# Mutating a nanobody against a bacterial acylphosphatase

An exposed phenylalanine marks the site studied here on a bacterial acylphosphatase. It projects from a loop beside a short, basic stretch of helix and faces a nanobody of 118 residues. All structures and outcomes are computed, and no statement about binding has been tested in the laboratory.

Target sequence: MIAKKIRVFGRVQGIFFRHSSKIKANELGIRGYAQNREDGSVEIFVQGEDEAIENFVAWARKGPDSAEVKDIKIETIESEKKFNDFYIL

Starting nanobody: QVQLVESGGGLVQAGGSLRLSCAASGSTSRIDDVGWYRQAPGKERELVAAINVRRGTIYYADSVKGRFTISRDNAKNTVYLQMNSLKPEDTAVYYCAAGLEYDSKIYWGQGTQVTVSS

Numbering runs sequentially along each chain and follows no antibody scheme. The phenylalanine, target Phe16, initially lies against nanobody Asp33, Tyr37, Leu47 and Ala97, while nanobody Asp32 and Asp33 form salt bridges with target Arg18. Every mutation is in the nanobody and is judged against the parent sequence, the best design up to that point.

## p.Asn52His and p.Asp103Ser

Asn52 in CDR2 rests on target Gly14, and Asp103 in CDR3 hydrogen-bonds through its backbone to target His19. With both replaced, predicted binding is essentially unchanged. His52 also reaches target Gln13, whereas Ser103 only grazes the target, so gain and loss may cancel.

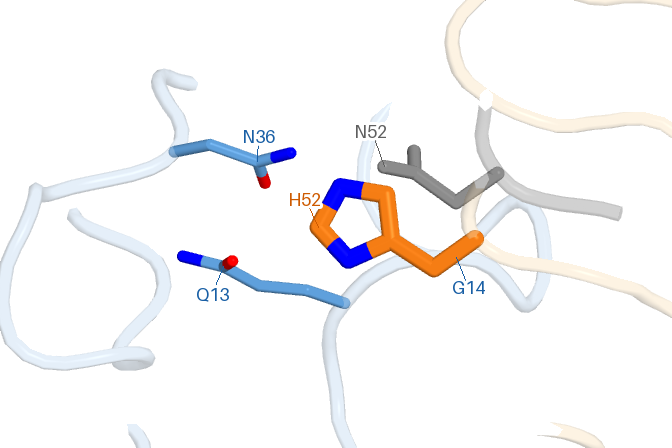
The p.Asn52His site near target Gln13, Gly14 and Asn36, with the old side chain gray, the new one orange and target residues blue. These views use one predicted model apiece and draw its polar contacts as dashes; the text goes by what most predictions agree on, which may be fewer bonds.

## p.Ala50Gln

Ala50 in CDR2 makes marginal contact with target Gly14 and Phe16. The glutamine variant underperforms severely in silico. It yields no reliable pose, plausibly because a long polar side chain crowds the target loop.

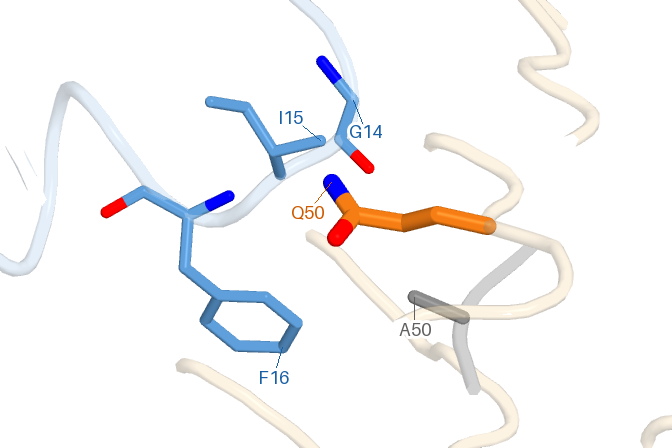
The p.Ala50Gln site with target Gly14, Ile15 and Phe16.

## p.Tyr59Trp

Tyr59 in CDR2 lies across target Arg11, Ile15 and Ser66. Tryptophan reduces predicted binding. The complex cannot be modelled with confidence; the larger ring may fit this patch poorly.

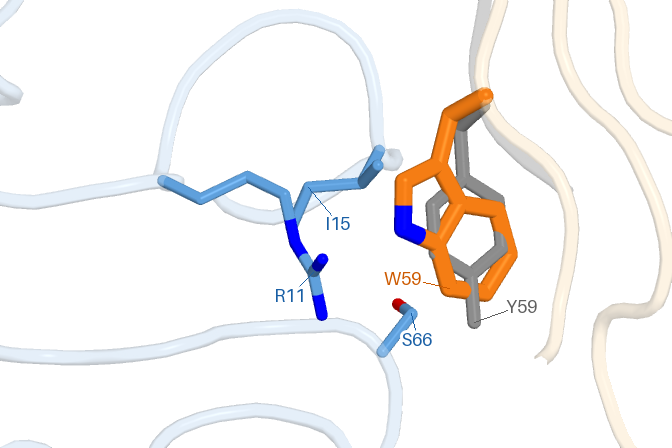
The p.Tyr59Trp variant laid onto the earlier pose, with target Arg11, Ile15 and Ser66.

## p.Tyr102Met and p.Ile106Pro

In CDR3, Tyr102 shares a main-chain hydrogen bond with target Ile88 and leans on target Leu89, while Ile106 contacts target His19. The double mutant is predicted to bind more weakly. No dependable pose emerges. Proline could distort the loop, but the two effects cannot be separated.

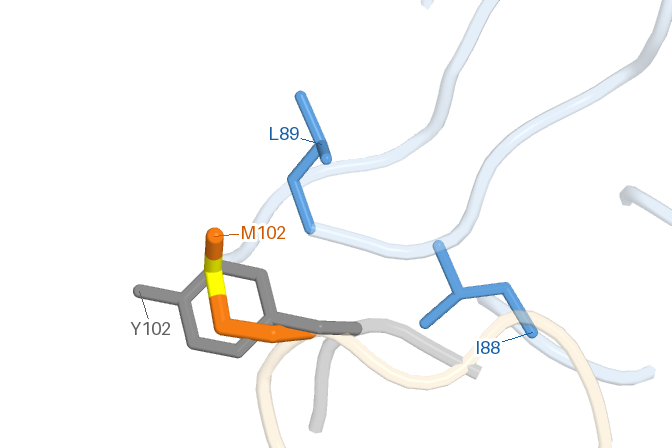
The p.Tyr102Met site with target Ile88 and Leu89.

## p.Tyr102Leu

Leucine alone now replaces the tyrosine beside target Ile88 and Leu89. Predicted affinity stays about level. Leu102 keeps the Leu89 contact without the main-chain bond, suggesting that neither that bond nor the ring is essential.

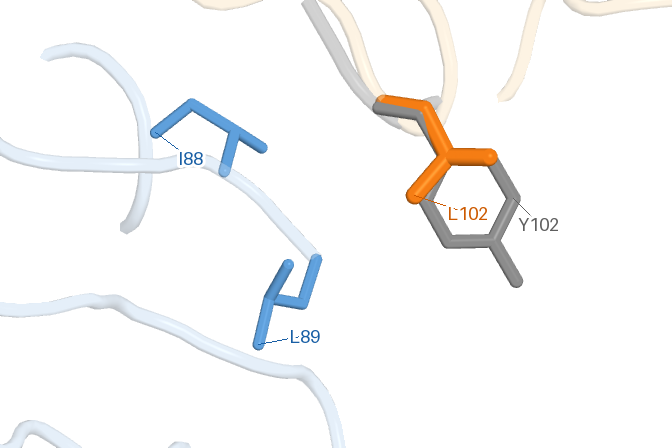
The p.Tyr102Leu site with target Ile88 and Leu89.

## p.Tyr59Glu

Glutamate replaces the ring that covers target Arg11, Ile15 and Ser66. This is expected to reduce affinity sharply. The placement is uncertain, but any attraction to the arginine apparently fails to make up for the lost aromatic surface.

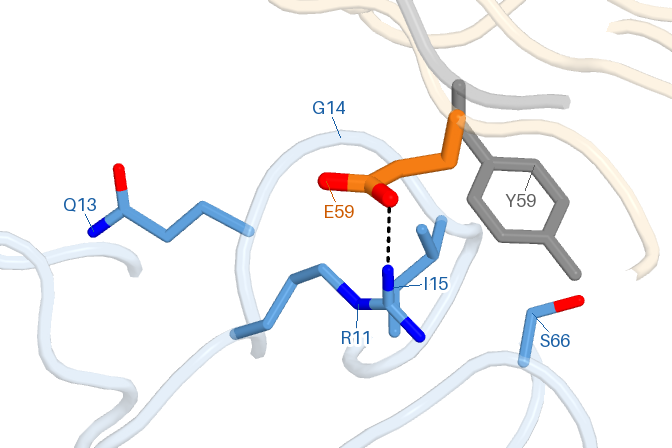
The p.Tyr59Glu site with target Arg11, Ile15 and Ser66.

## p.Asp32Phe

Asp32 in CDR1 forms a salt bridge with target Arg18. Its phenylalanine variant performs much like the parent sequence in silico. Phe32 settles on target Asn36, and nanobody Arg55 loses its hydrogen bond to target Gln13. Nanobody Glu101 now pairs with Arg18, which probably compensates for the missing acid.

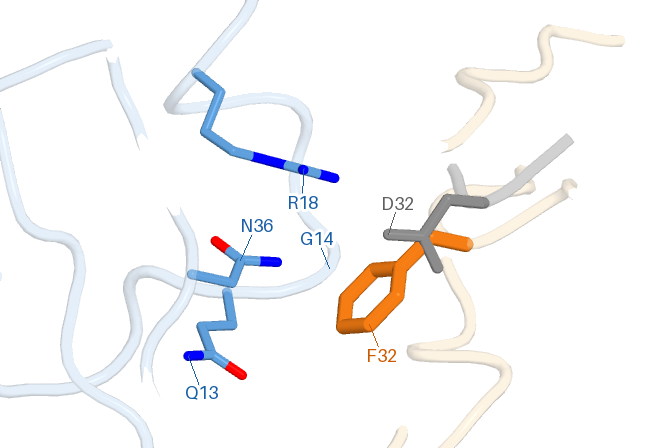
The p.Asp32Phe site with target Arg18 and Asn36.

## p.Asn52Asp

Asn52, against target Gly14, becomes an acid of nearly the same shape. The variant is predicted to bind more tightly and becomes the parent sequence. Asp52 touches target Gln13 and Gly14, and nanobody Asp33 gains a hydrogen bond to the backbone of target Ile15, although the Arg55 bond to Gln13 is lost. A small acid may seat the nanobody better against this loop.

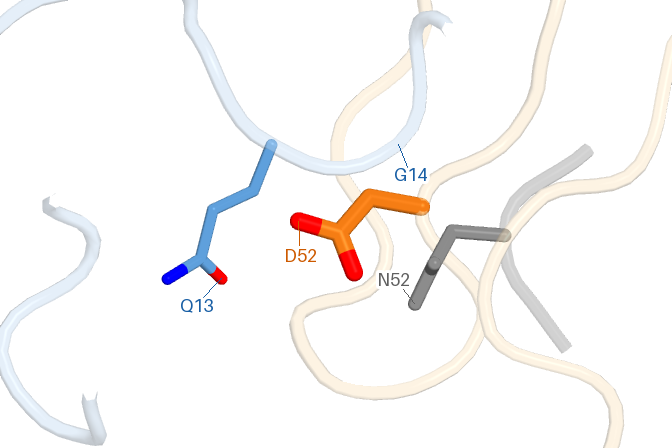
The p.Asn52Asp site with target Gln13 and Gly14.

## p.Tyr102His

In the new parent sequence, Tyr102 rests on target Leu89. Histidine outperforms it in silico and is carried forward. The Leu89 contact persists, while nanobody Leu47 leaves target Ile15. These contacts do not explain the gain, though a compact polar ring may suit the edge of the interface.

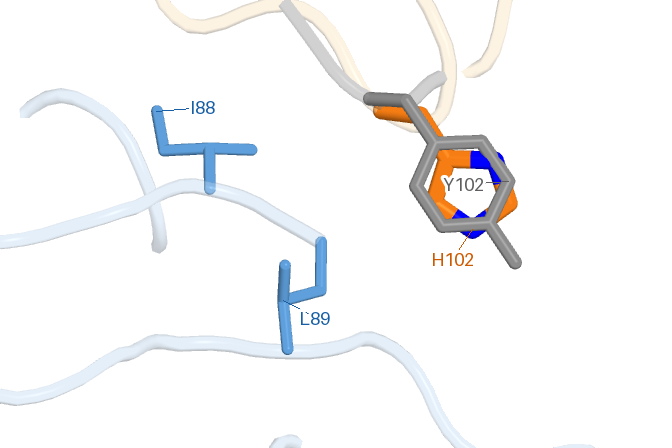
The p.Tyr102His site with target Ile88 and Leu89.

## p.Asp52Asn and p.Gly99Leu

Asp52 sits on target Gly14, and Gly99 in CDR3 just skims target Phe16 and His19. Changing both reduces predicted binding. Leu99 reaches target Phe16, Arg18 and His19, but Asn52 has little contact and the Asp33 bond to the target Ile15 backbone disappears. Undoing p.Asn52Asp could account for the decline, leaving the effect of leucine unresolved.

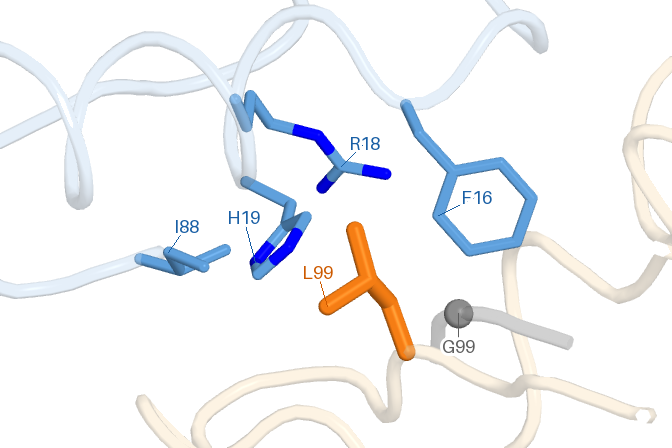
The p.Gly99Leu site with target Phe16, Arg18 and His19.

## p.Val34Ile and p.Tyr59Val

Val34 in CDR1 is only loosely in touch with target Gly14 and Phe16, while Tyr59 now covers target Arg11, Asp65 and Ser66. The pair is predicted to bind far more weakly. No trustworthy pose is found. Given the earlier results at position 59, loss of the tyrosine is the likelier cause.

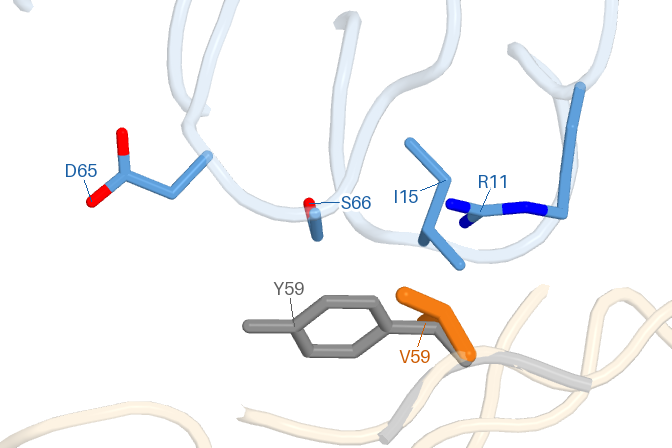
The p.Tyr59Val variant laid onto the earlier pose, with target Arg11, Asp65 and Ser66.

## p.His102Phe

His102 contacts target Leu89. With phenylalanine there, predicted binding is greatly reduced. The new ring still meets Leu89, but nanobody Asp32 and Ala50 no longer press against target Arg18 and Ile15, respectively. A slight shift of the whole nanobody may be responsible, since the local contact offers no explanation.

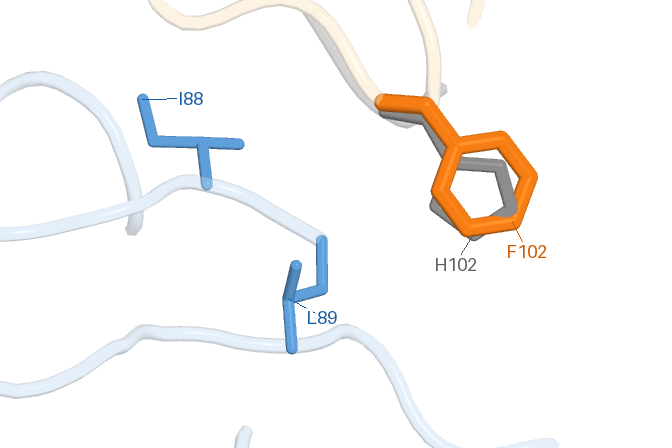
The p.His102Phe site with target Ile88 and Leu89.

## p.Arg55Tyr

Arg55 in CDR2 now hydrogen-bonds to the backbone of target Glu38 and lies against target Gly40. Tyrosine underperforms it by a wide margin in silico. The ring touches Glu38 without that bond, and nanobody Ser104 loses its bond to the target Ile88 backbone. A flexible, positive side chain probably suits the acidic loop containing target Glu38 and Asp39.

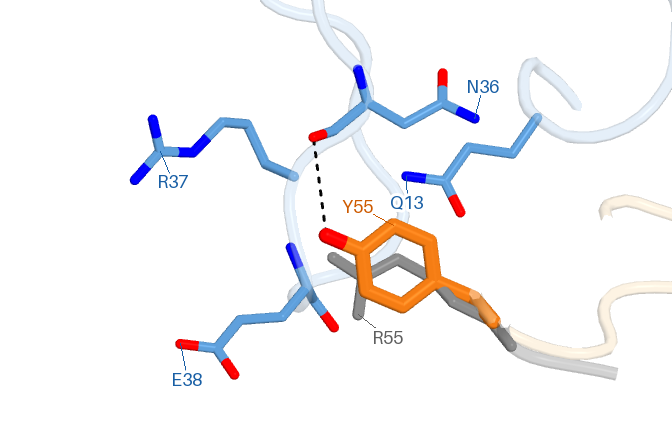
The p.Arg55Tyr site, with the old nanobody laid onto the new pose, near target Asn36, Arg37 and Glu38.

## p.Asp52Val

Valine replaces the aspartate on target Gly14. A large reduction in affinity is expected. The model finds no convincing pose, perhaps because a branched, nonpolar side chain is ill suited to the exposed backbone of the target loop.

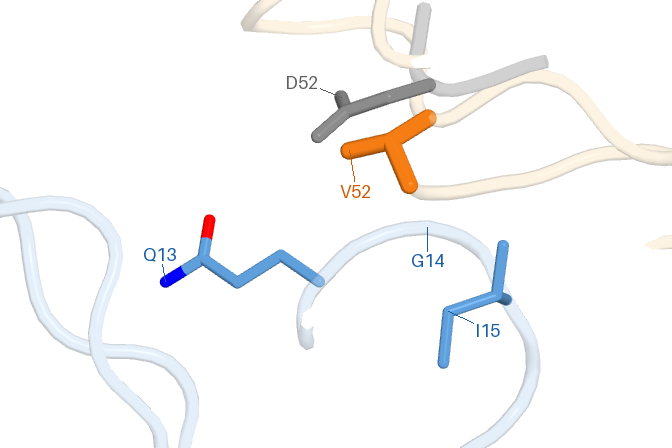
The p.Asp52Val variant laid onto the earlier pose, with target Gln13, Gly14 and Ile15.

## p.Val34Ile and p.Ala98Val

Val34 and the CDR3 residue Ala98 both lie at the fringe of target Phe16. Enlarging them leaves predicted binding roughly unchanged. Neither gains real contact. This tolerance of Ile34 further implicates p.Tyr59Val in the earlier decline.

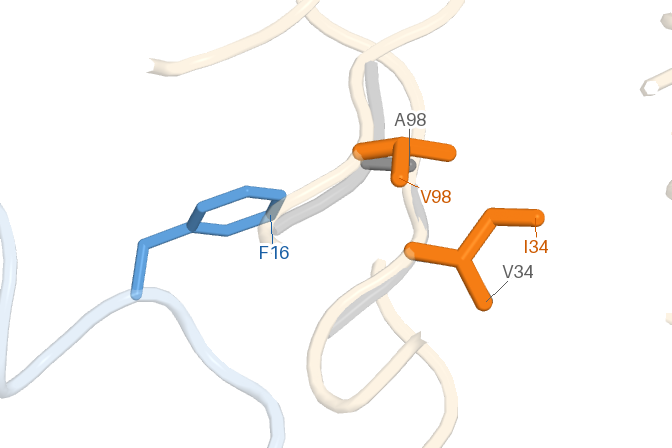
The p.Val34Ile and p.Ala98Val sites with target Phe16.

## p.Asp52Trp and p.His102Ile

Asp52 and His102 contact target Gly14 and Leu89, respectively. Replacing both is predicted to weaken binding substantially. Trp52 covers target Gln13 and Gly14, and Ile102 forms a main-chain bond with target Ile88. However, the Asp33 bond to target Ile15 is lost, and nanobody Arg54 approaches target Arg18, where like charges may repel. Either mutation could be responsible.

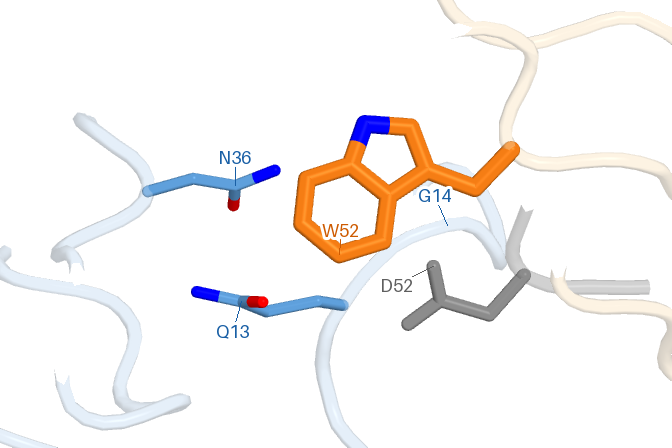
The p.Asp52Trp site with target Gln13, Gly14 and Asn36.

## p.Val34Glu

An acid replaces Val34, at the margin of target Gly14 and Phe16. The variant matches the parent sequence in silico. Glu34 is equally peripheral, so the target probably senses little of its charge.

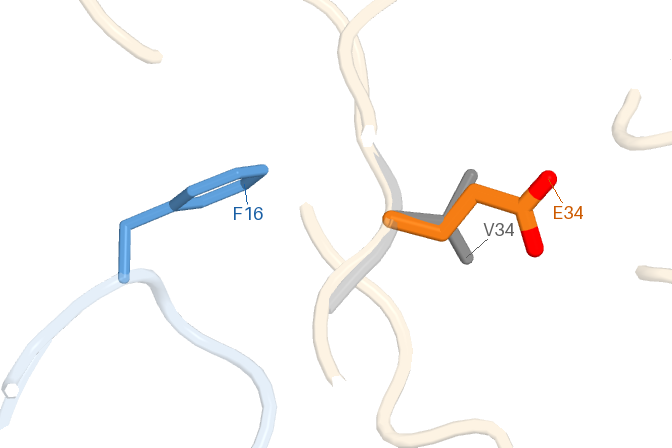
The p.Val34Glu site with target Phe16.

## p.Ile58Met and p.Lys105Asn

Ile58 in CDR2 brushes target Arg11, and Lys105 in CDR3 brushes target His19. Together the mutations improve predicted binding, and both enter the parent sequence. The new residues remain peripheral and nanobody Arg55 leaves target Gly40, so contacts do not account for the gain. Removing a positive charge near the basic target helix might help, but neither mutation is tested alone.

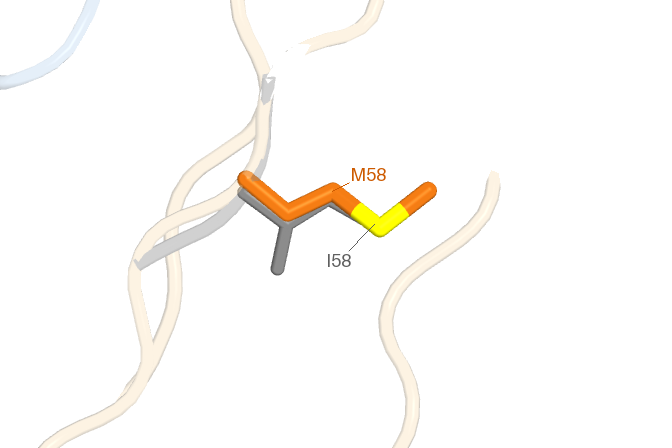
The p.Ile58Met site, with no target residue close enough to be drawn.

## p.Val34Leu

Leucine replaces Val34, which still has only glancing contact with target Gly14 and Phe16. Predicted binding hardly moves. Leu34 comes no closer, consistent with a side chain that contributes little to the interface.

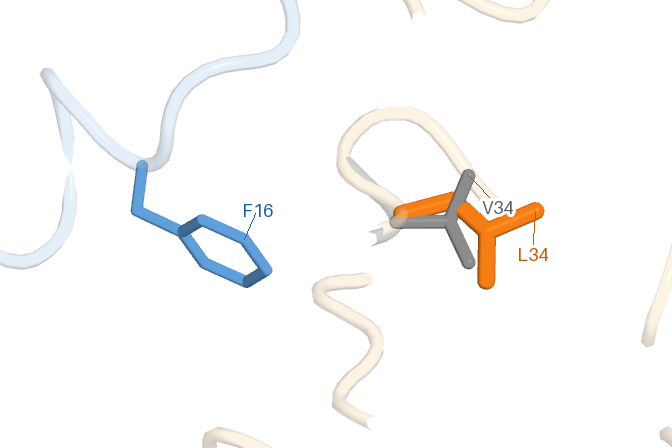
The p.Val34Leu site with target Phe16.

## The resulting design and its site

The best design carries p.Asn52Asp, p.Ile58Met, p.Tyr102His and p.Lys105Asn. It far outperforms the starting nanobody in silico, with a confidently modelled interface.

Final nanobody: QVQLVESGGGLVQAGGSLRLSCAASGSTSRIDDVGWYRQAPGKERELVAAIDVRRGTMYYADSVKGRFTISRDNAKNTVYLQMNSLKPEDTAVYYCAAGLEHDSNIYWGQGTQVTVSS

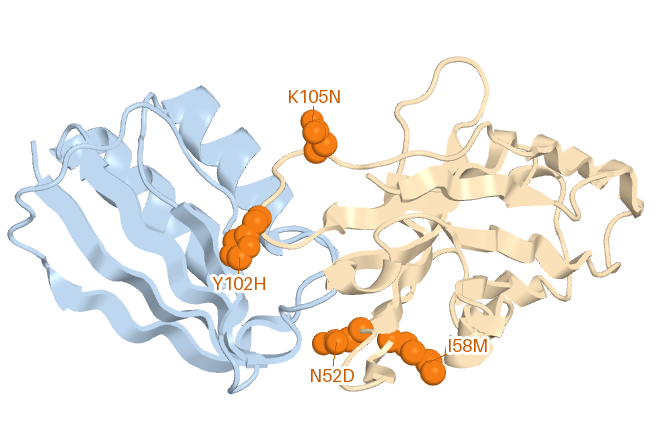
The final complex, with the target pale blue, the nanobody pale orange and the side chains that differ from the start as orange spheres.

The predictions favor a largely hydrophobic cradle for target Phe16, supplied by nanobody Tyr37, Leu47, Ala97 and Ile106, and acids facing target Arg18. Nanobody Asp33 serves both residues and hydrogen-bonds to the target backbone at Ile15 and Phe16. These positions are mostly untested individually, whereas nanobody Asp32 appears replaceable when another acid takes over.

In CDR2, the predictions favor a small residue at 50 against target Ile15, aspartate at 52, arginine at 55 for the target Glu38 backbone, and tyrosine at 59 across target Arg11, Ile15 and Ser66. In CDR3, they favor histidine at 102 beside target Leu89. Nanobody Met58 and Asn105 are supported only as a pair, and position 34 accepts varied chemistry. The changes to avoid, on these predictions, are a long side chain at 50, nonpolar residues at 52, tyrosine at 55, phenylalanine at 102 and loss of the tyrosine at 59.